# A nanobody against a RelE/ParE family toxin

An aspartate sits on one of this target's helices with a leucine right beside it, placing a negative charge at the edge of a hydrophobic surface. Another helix and a strand run nearby. The target is a type II toxin-antitoxin system RelE/ParE family toxin from Oribacterium parvum, possibly just one domain of it, and the binder is a 113-residue nanobody.

Target: MTSNYQYNFTKKVETDLDEILSYISIELSNPDAAASFLKDLQAVLASICSVPKIGRIVDNEFLPNREIRKSLVGNYVLYYLPDIKEKRIYVLRILYGRRNLDELVREINHF

Starting nanobody: DVQLVESGGGLVQPGGSLRLSCAASESTFGSGIRAWYRQGPGEQRELVAVINVSGTKLYADSVKGRFTISRDNAKNMVYLLMSNLRPEDTAVYYCNRLGGPPWGQGTQVTVSS

Predicted complex (target, then binder):
Amino acid sequence: MTSNYQYNFTKKVETDLDEILSYISIELSNPDAAASFLKDLQAVLASICSVPKIGRIVDNEFLPNREIRKSLVGNYVLYYLPDIKEKRIYVLRILYGRRNLDELVREINHF
Amino acid sequence: DVQLVESGGGLVQPGGSLRLSCAASESTFGSGIRAWYRQGPGEQRELVAVINVSGTKLYADSVKGRFTISRDNAKNMVYLLMSNLRPEDTAVYYCNRLGGPPWGQGTQVTVSS
Repeated sequence: MTSNYQYNFTKKVETDLDEILSYISIELSNPDAAASFLKDLQAVLASICSVPKIGRIVDNEFLPNREIRKSLVGNYVLYYLPDIKEKRIYVLRILYGRRNLDELVREINHF
Repeated sequence: DVQLVESGGGLVQPGGSLRLSCAASESTFGSGIRAWYRQGPGEQRELVAVINVSGTKLYADSVKGRFTISRDNAKNMVYLLMSNLRPEDTAVYYCNRLGGPPWGQGTQVTVSS
């Protein structure tokens, strides 16, 4: 059947993406890897919109919401929250590997 | 709510050039990534070019060296300059904020001898 889910980027996620693209393309001098990251991101988002619960639940005692999920995009982790009722995927952050989990916890708790 | 409206498409011979424009429907210029996509007949929509806030530009392999993305923040415009056009560039071209739907109506580019 058709996928009805739509995903939303917040301004914070747009900032995450801007920093990621600038880092890979400019700092690492690797624009081809930046383009590959975007292609992979779109594929991951399409999969999530097709199967909202495909990402693993984030099991962290400091997170208030038990439904936050994660999926990998290369070396980055995309954190998202499915809203089954509204058929929306809220993309919360895109962060480098697991060493940035503390930043997600702080952001959610200060929200 | 910013809507992006595409224009500048048309019929052109192989080797020709076109410049596509992407205008905000409101005068407010928001920060963010802008992208051009295209969808050929019977094809899935594919990413063509991206420009981020700091001006970093990325291109699909199929258009590198022929297409140039740019932005004019004073006019709230994003452009795609297409040079040395080929029949396989024939598609409806869309401008978007890299966030996915909603999509505009796009602008048709047809490259035909």

Numbering runs sequentially along each chain and follows no antibody scheme. All structures here are predicted, and every effect on binding is judged from those models, without measurement.

The aspartate is the target's D18. At the start, the nanobody's CDR2 loop hydrogen-bonds to it through N52 and the backbone of V53, while N52 and S54 bond to target S22. Binder I33 lies against target L17, V50 against L38, and L58 against L21, P31 and A34. In the framework, Y37 bonds to target Q42, and K64 forms a salt bridge with target D32.

Each step edits the baseline, meaning the best design so far.

## CDR3 and the hydrophobic face

What does L98→F do in CDR3?

Prediction: the modelled interaction is about as strong as before, and the baseline stays. The leucine only grazes target Y7, F9, L17, L38 and Q42. Phenylalanine settles against F9, L38 and L41, and its backbone hydrogen-bonds to Y7. A ring suits such hydrophobic neighbours, yet these added contacts bring no clear gain.

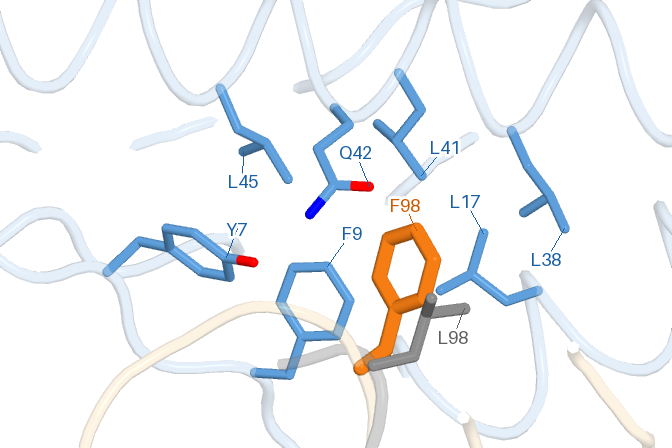
L98→F near target Y7, F9, L38 and L41, with the old side chain gray, the new one orange and target residues blue. Throughout, dashed lines are the polar contacts of just the one model drawn; the discussion ignores those that don't recur across predictions.

What about G99→T with G100→L, further along CDR3?

Prediction: the pair comes out behind and is dropped. Both glycines lightly brush target Y7, and G99 also brushes F9. The variant has no reliable pose, so its contacts cannot be read. Glycine permits backbone shapes that other residues resist, and the loop may need that freedom at one of these positions.

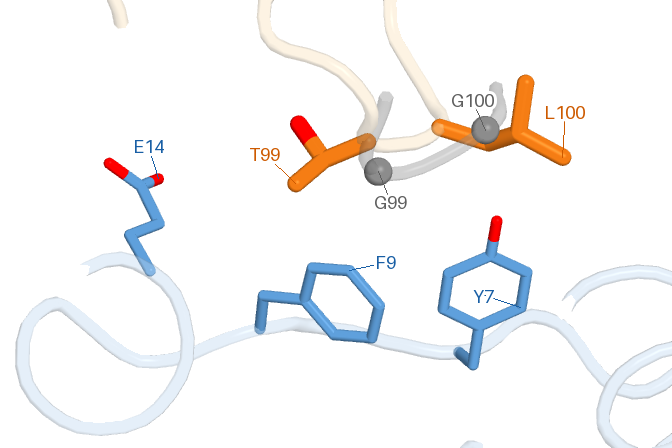
G99→T and G100→L near target Y7, F9 and E14.

How does L58→R in CDR2 fare alongside G99→A in CDR3?

Prediction: these edits are expected to reduce affinity greatly, and neither is kept. L58 had rested on target L21, P31 and A34, with G99 skimming the strand; now the model cannot place the nanobody with confidence. A charge on that hydrophobic patch is a plausible cause, but so is the loss of the glycine.

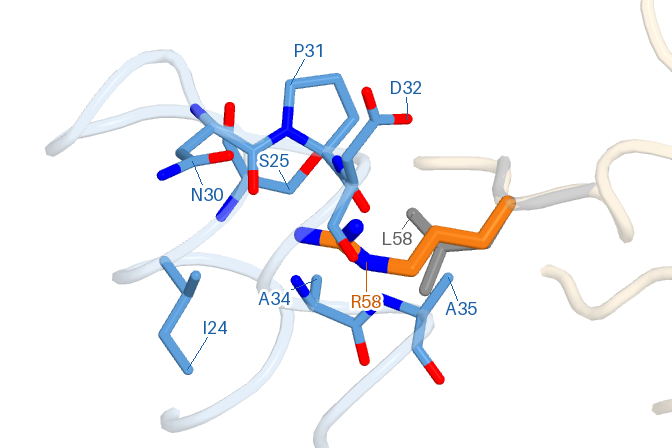
L58→R laid onto the earlier design's pose, near target S25, P31, D32 and A34.

## Around the aspartate

What happens with V53→T in CDR2?

Prediction: the modelled interaction gets stronger, and T53 enters the baseline. Valine lies against target D18 and bonds to it through the backbone. Threonine, nearly the same shape, keeps both contacts and adds a side-chain hydrogen bond. Swapping a methyl for a hydroxyl next to a carboxylate probably explains the gain. Elsewhere, binder P101 comes to rest on target Q6.

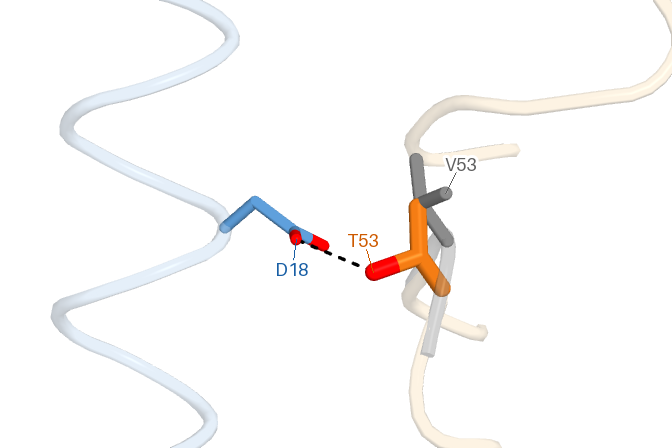
V53→T beside target D18.

What follows from T53→E in CDR2 together with R97→T in CDR3?

Prediction: this variant falls behind, so the baseline holds. E53 keeps the backbone bond but brings its negative charge close to target D18. T97 hardly reaches target E14, with which arginine formed a salt bridge. Binder N52 and S54 also lose hydrogen bonds, although L98 gains contact with target F9 and L17. Both edits look electrostatically unfavorable, and their effects cannot be separated.

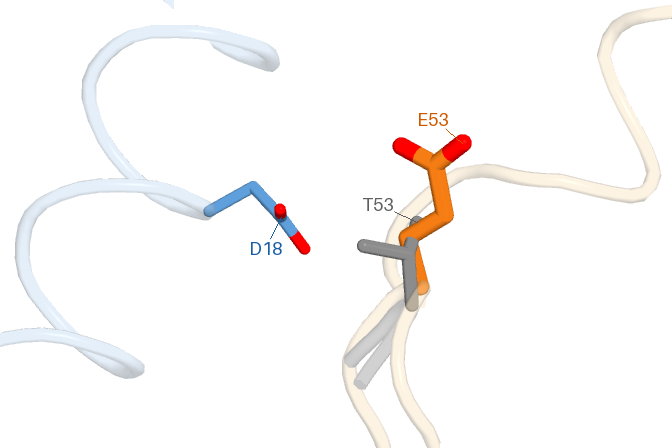
T53→E beside target D18.

## The strand and its neighbours

Does P101→K, at the end of CDR3, make a difference?

Prediction: expected affinity is essentially unchanged, and proline stays. Lysine lies against target Q6 just as proline does. With two such different side chains doing the same job, this contact appears undemanding.

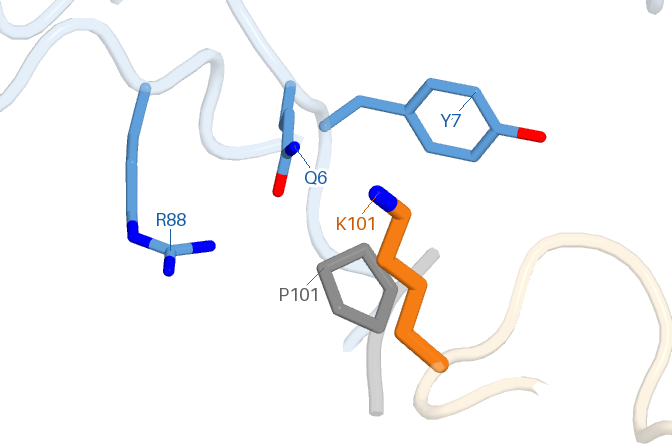
P101→K near target Q6, Y7 and R88.

What comes of S54→D in CDR2 with G100→L in CDR3?

Prediction: the modelled interaction gets much weaker, and the pair is discarded. S54 had bonded to target S22, and G100 had just touched Y7; the variant finds no dependable pose. An aspartate may be repelled by target D18, or leucine may fit poorly beside the strand. Leucine at 100 has not been tried alone, so its share is uncertain.

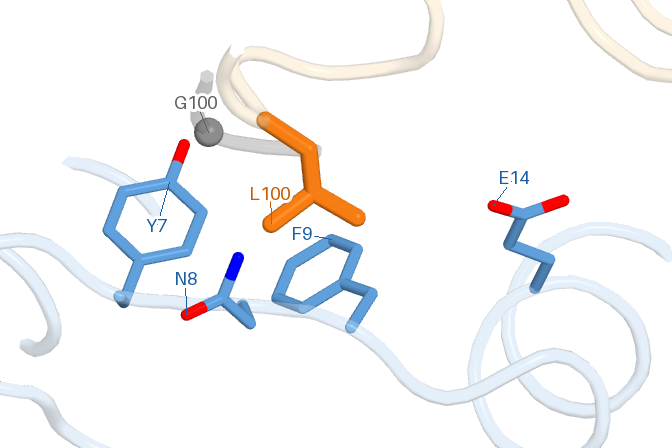
G100→L laid onto the earlier design's pose, near target Y7, N8, F9 and E14.

How do R97→K and L98→S play out in CDR3?

Prediction: they come out far behind, leaving the baseline as it is. R97 had paired with target E14 and L98 had leaned on L38, but no trustworthy pose remains. Lysine keeps the charge with a different geometry, while serine gives up hydrophobic bulk. Either could unsettle the loop.

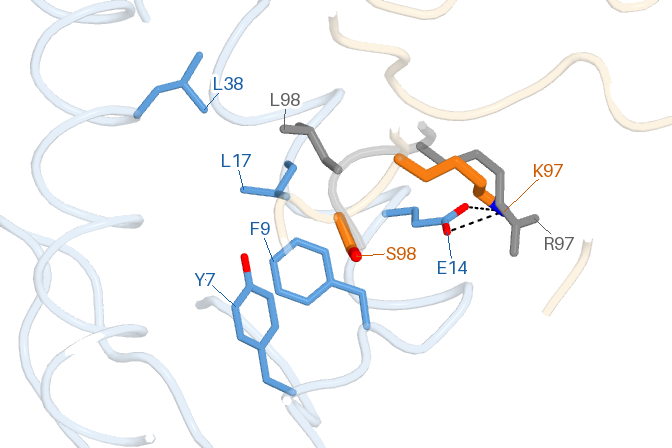
R97→K and L98→S near target F9, E14, L17 and L38.

And G99→P on its own?

Prediction: a large reduction in affinity is expected, so glycine stays. Where glycine only skims target Y7, proline presses on F9, but binder P101 loses its contact with Q6. Proline restricts the backbone and may bend CDR3 out of shape. The threonine and alanine variants are also consistent with a need for glycine here, though each carried another edit.

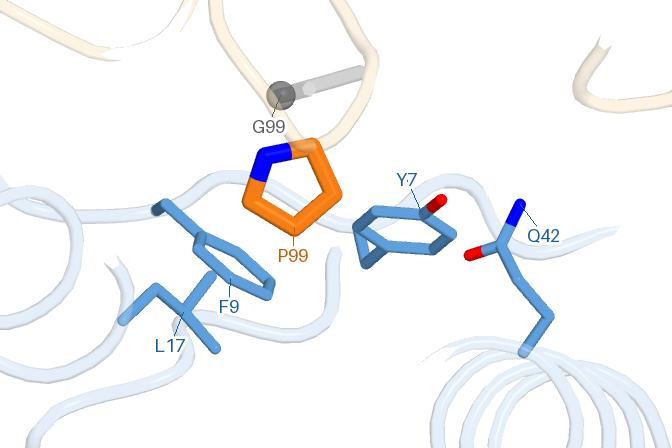
G99→P near target Y7 and F9.

What if Y59→E in CDR2 accompanies L98→F?

Prediction: the modelled interaction weakens, and neither edit is carried forward. Y59 grazes target A35, whereas glutamate makes no lasting contact. F98 extends the leucine's contact with target L38 to F9, L17, L41 and Q42, while binder T53 stops packing against D18. Since L98→F was neutral earlier, suspicion falls on Y59→E, but that comparison used a different baseline.

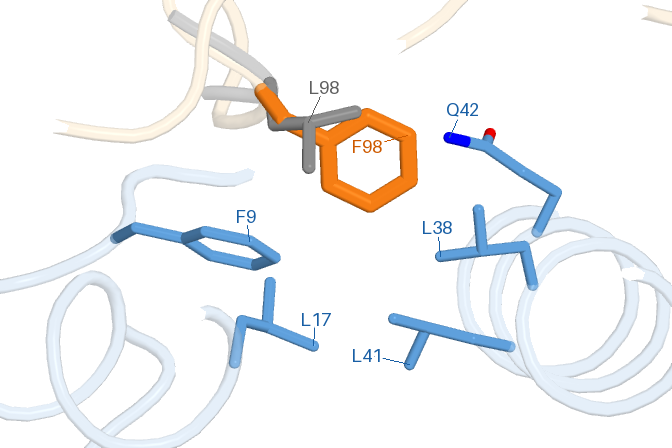
L98→F among target F9, L17, L38, L41 and Q42.

What does L98→W do at the same position?

Prediction: tryptophan comes out far behind and is set aside. It trades the leucine's contact with target L38 for Y7, F9, E14 and L17, plus a backbone bond to Q42. Meanwhile binder L58 loses target L21, and binder D61 approaches the like-charged D32. The larger ring may shift the whole nanobody, disturbing contacts elsewhere.

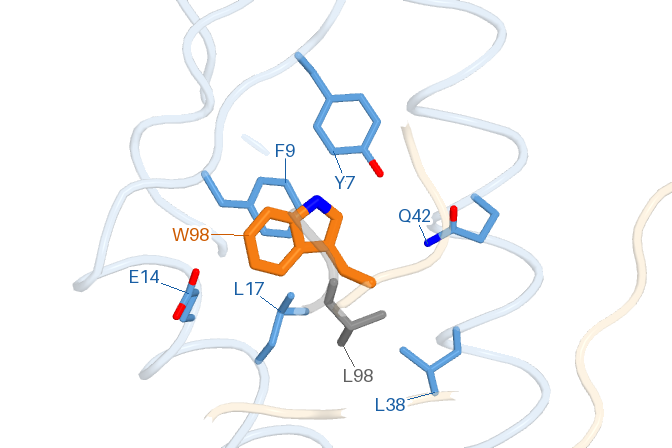
L98→W among target Y7, F9, E14, L17, L38 and Q42.

## Along the D18 helix

How does S54→H in CDR2 compare?

Prediction: it finishes level with the baseline, which keeps its serine. The hydrogen bond to target S22 disappears, and histidine only brushes D18 and S22. That bond seems to be worth little, perhaps because water can satisfy these groups equally well.

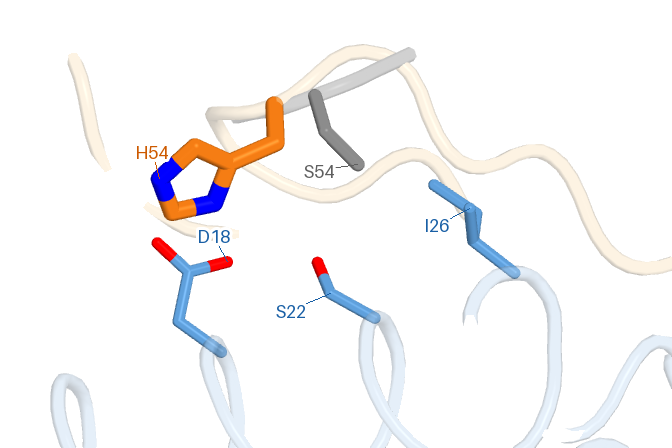
S54→H near target D18, S22 and I26.

What do N52→L and T56→V do together in CDR2?

Prediction: they are expected to enhance affinity, and both join the baseline. N52 had hydrogen-bonded to target S22 and the backbone of D18; leucine instead nestles against L21 and S22. T56 had hardly met target S25 and I26, while valine sits against I26. The gain comes despite losing the bond from binder S54 to S22 and the salt bridge from R97 to E14. This stretch of helix appears to reward hydrophobic cover, though neither edit can be credited alone.

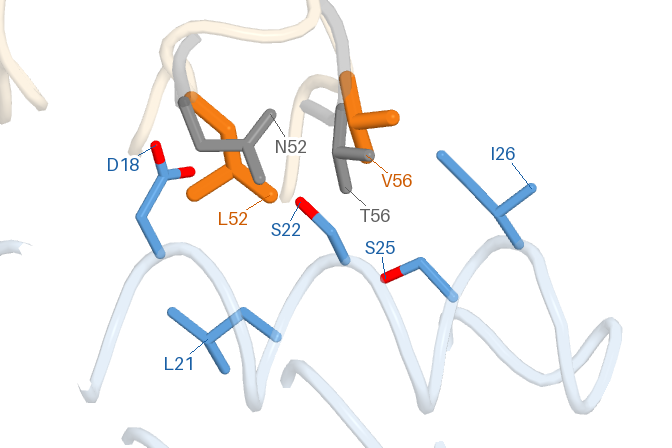
N52→L and T56→V along target D18, L21, S22, S25 and I26.

What is the effect of I33→K in CDR1 with T53→Y in CDR2?

Prediction: the modelled interaction is far weaker, and both are rejected. I33 covers target L17 and D18. Lysine leaves L17, lying along E14 and D18 and bonding to the E14 backbone. Y53 holds D18 only through its backbone, and binder L52 loses target S22. The R97 salt bridge returns and L98 reaches target L17, but the loss of two compact, well-fitted side chains probably counts for more.

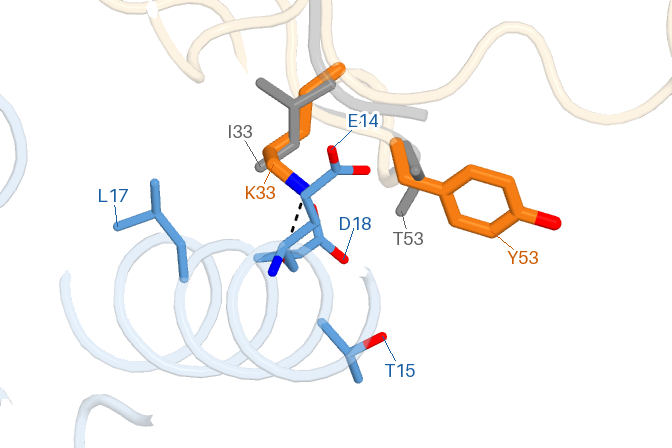
I33→K and T53→Y near target E14, L17 and D18.

And I33→Y with T53→V at those same positions?

Prediction: the pair is expected to reduce affinity, so the baseline stands. Tyrosine makes no steady contact where isoleucine met target L17 and D18. Valine still lies on D18 but lacks the hydroxyl, undoing an earlier gain. Binder L58 also loses target L38, while R97 regains E14 and L98 reaches L17. Both edits may contribute.

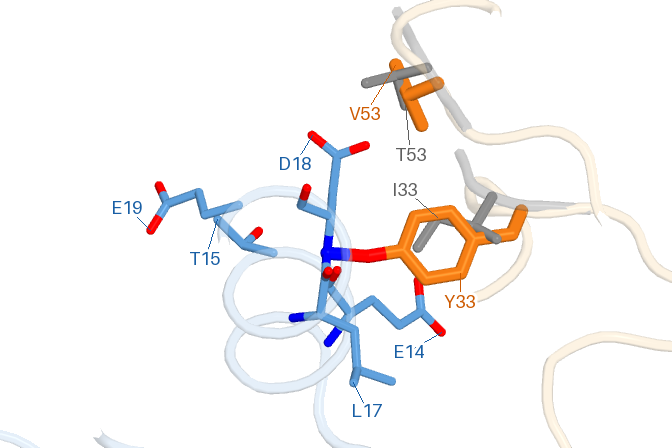
I33→Y and T53→V near target E14, L17 and D18.

## Between the helices and out to the strand

What does L58→I do in CDR2?

Prediction: it comes out behind, and leucine remains. Both side chains touch target L21, A34 and L38, but isoleucine exchanges P31 for A35. Its branch lies closer to the backbone and may fit the patch less well, although such similar contacts do not settle the reason.

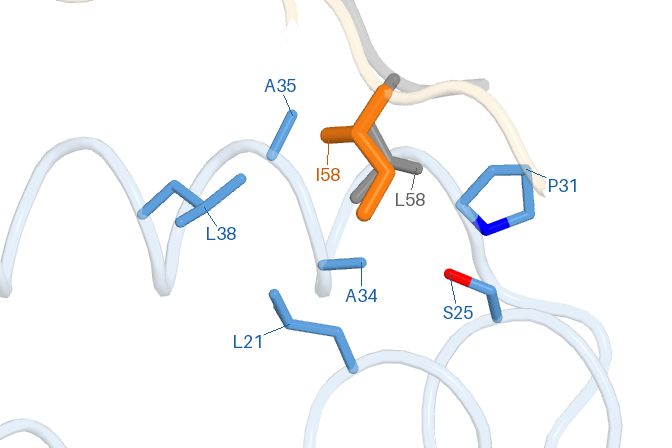
L58→I among target L21, P31, A34, A35 and L38.

How about L58→G?

Prediction: the modelled interaction weakens sharply, and the edit is dropped. Without the side chain that spans target L21, P31, A34 and L38, the nanobody has no convincing pose. This single edit suggests that hydrophobic bulk at 58 anchors the interface.

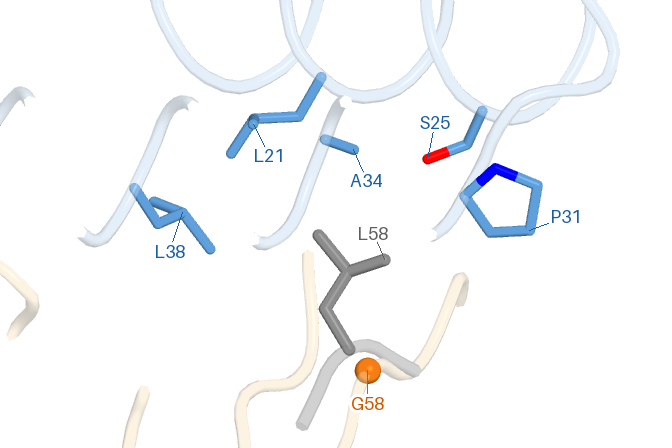
L58→G near target L21, P31, A34 and L38.

What happens when L58→I is paired with G100→Q in CDR3?

Prediction: the combination comes out ahead and becomes the baseline. I58 again exchanges target P31 for A35. Where glycine barely reached Y7, glutamine lies along target Y7, N8 and F9 and hydrogen-bonds to the F9 backbone. Binder L98 gains a backbone bond to Y7, though D61 moves near the like-charged D32.

Because L58→I alone lost ground on the same baseline, the gain points to Q100. Its amide can pair with a strand's exposed backbone, which the leucine tried at this position cannot do with its side chain.

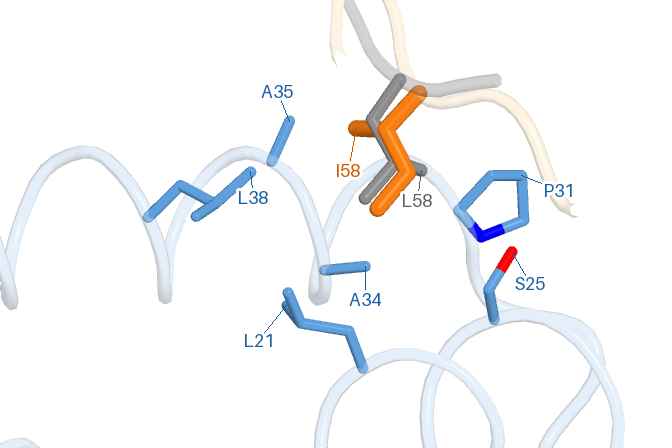
L58→I among target L21, P31, A34, A35 and L38.

What does T53→N do in CDR2?

Prediction: the modelled strength holds steady, and threonine is retained. Asparagine keeps the backbone bond to target D18 but loses the side-chain bond and packing, and binder I33 also slips off D18. Binder S54 picks up a hydrogen bond to that aspartate, which may compensate.

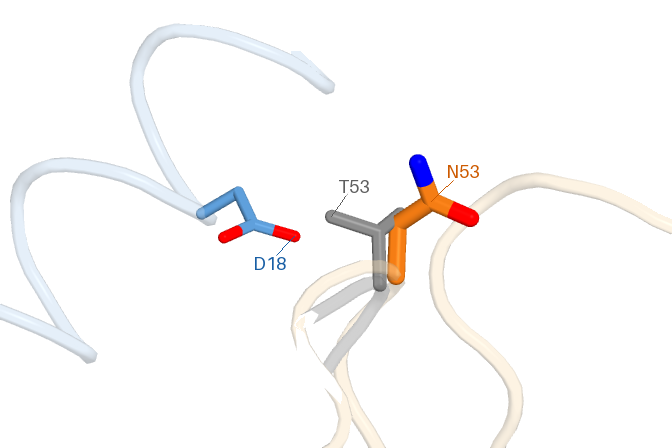
T53→N beside target D18.

## What this target wants

The best design carries N52→L, V53→T, T56→V, L58→I and G100→Q. It is predicted to bind far more strongly than the start, with a confidently modelled interface.

Final nanobody: DVQLVESGGGLVQPGGSLRLSCAASESTFGSGIRAWYRQGPGEQRELVAVILTSGVKIYADSVKGRFTISRDNAKNMVYLLMSNLRPEDTAVYYCNRLGQPPWGQGTQVTVSS

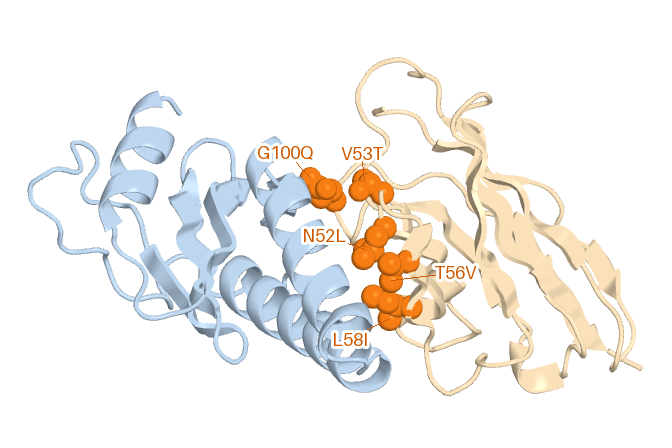
The whole final complex, with the target pale blue, the binder pale orange and side chains that differ from the start as orange spheres.

On the helices, the predictions favor aliphatic side chains. Binder position 58 needs hydrophobic bulk against target L21, A34 and L38, with leucine ahead of isoleucine when compared directly. L52 and V56 together cover target L21, S22 and I26, while I33 covers L17, and L47 and V50 meet L38.

At target D18, they favor a backbone hydrogen bond from binder position 53 and a small, neutral polar side chain there, threonine or asparagine. Along the target's strand, they favor glutamine at 100, glycine at 99, and leucine or phenylalanine at 98. Binder K64 keeps its salt bridge with target D32, and positions 54 and 101 allow some variation.

The clearest things to avoid are glycine at 58, tryptophan at 98 and proline at 99. Acidic residues near target D18, arginine at 58, lysine or tyrosine at 33, and leucine at 100 also look unfavorable, though they appear only in paired edits. In these models, an added contact helps most when it leaves the hydrophobic anchor and the shape of CDR3 intact.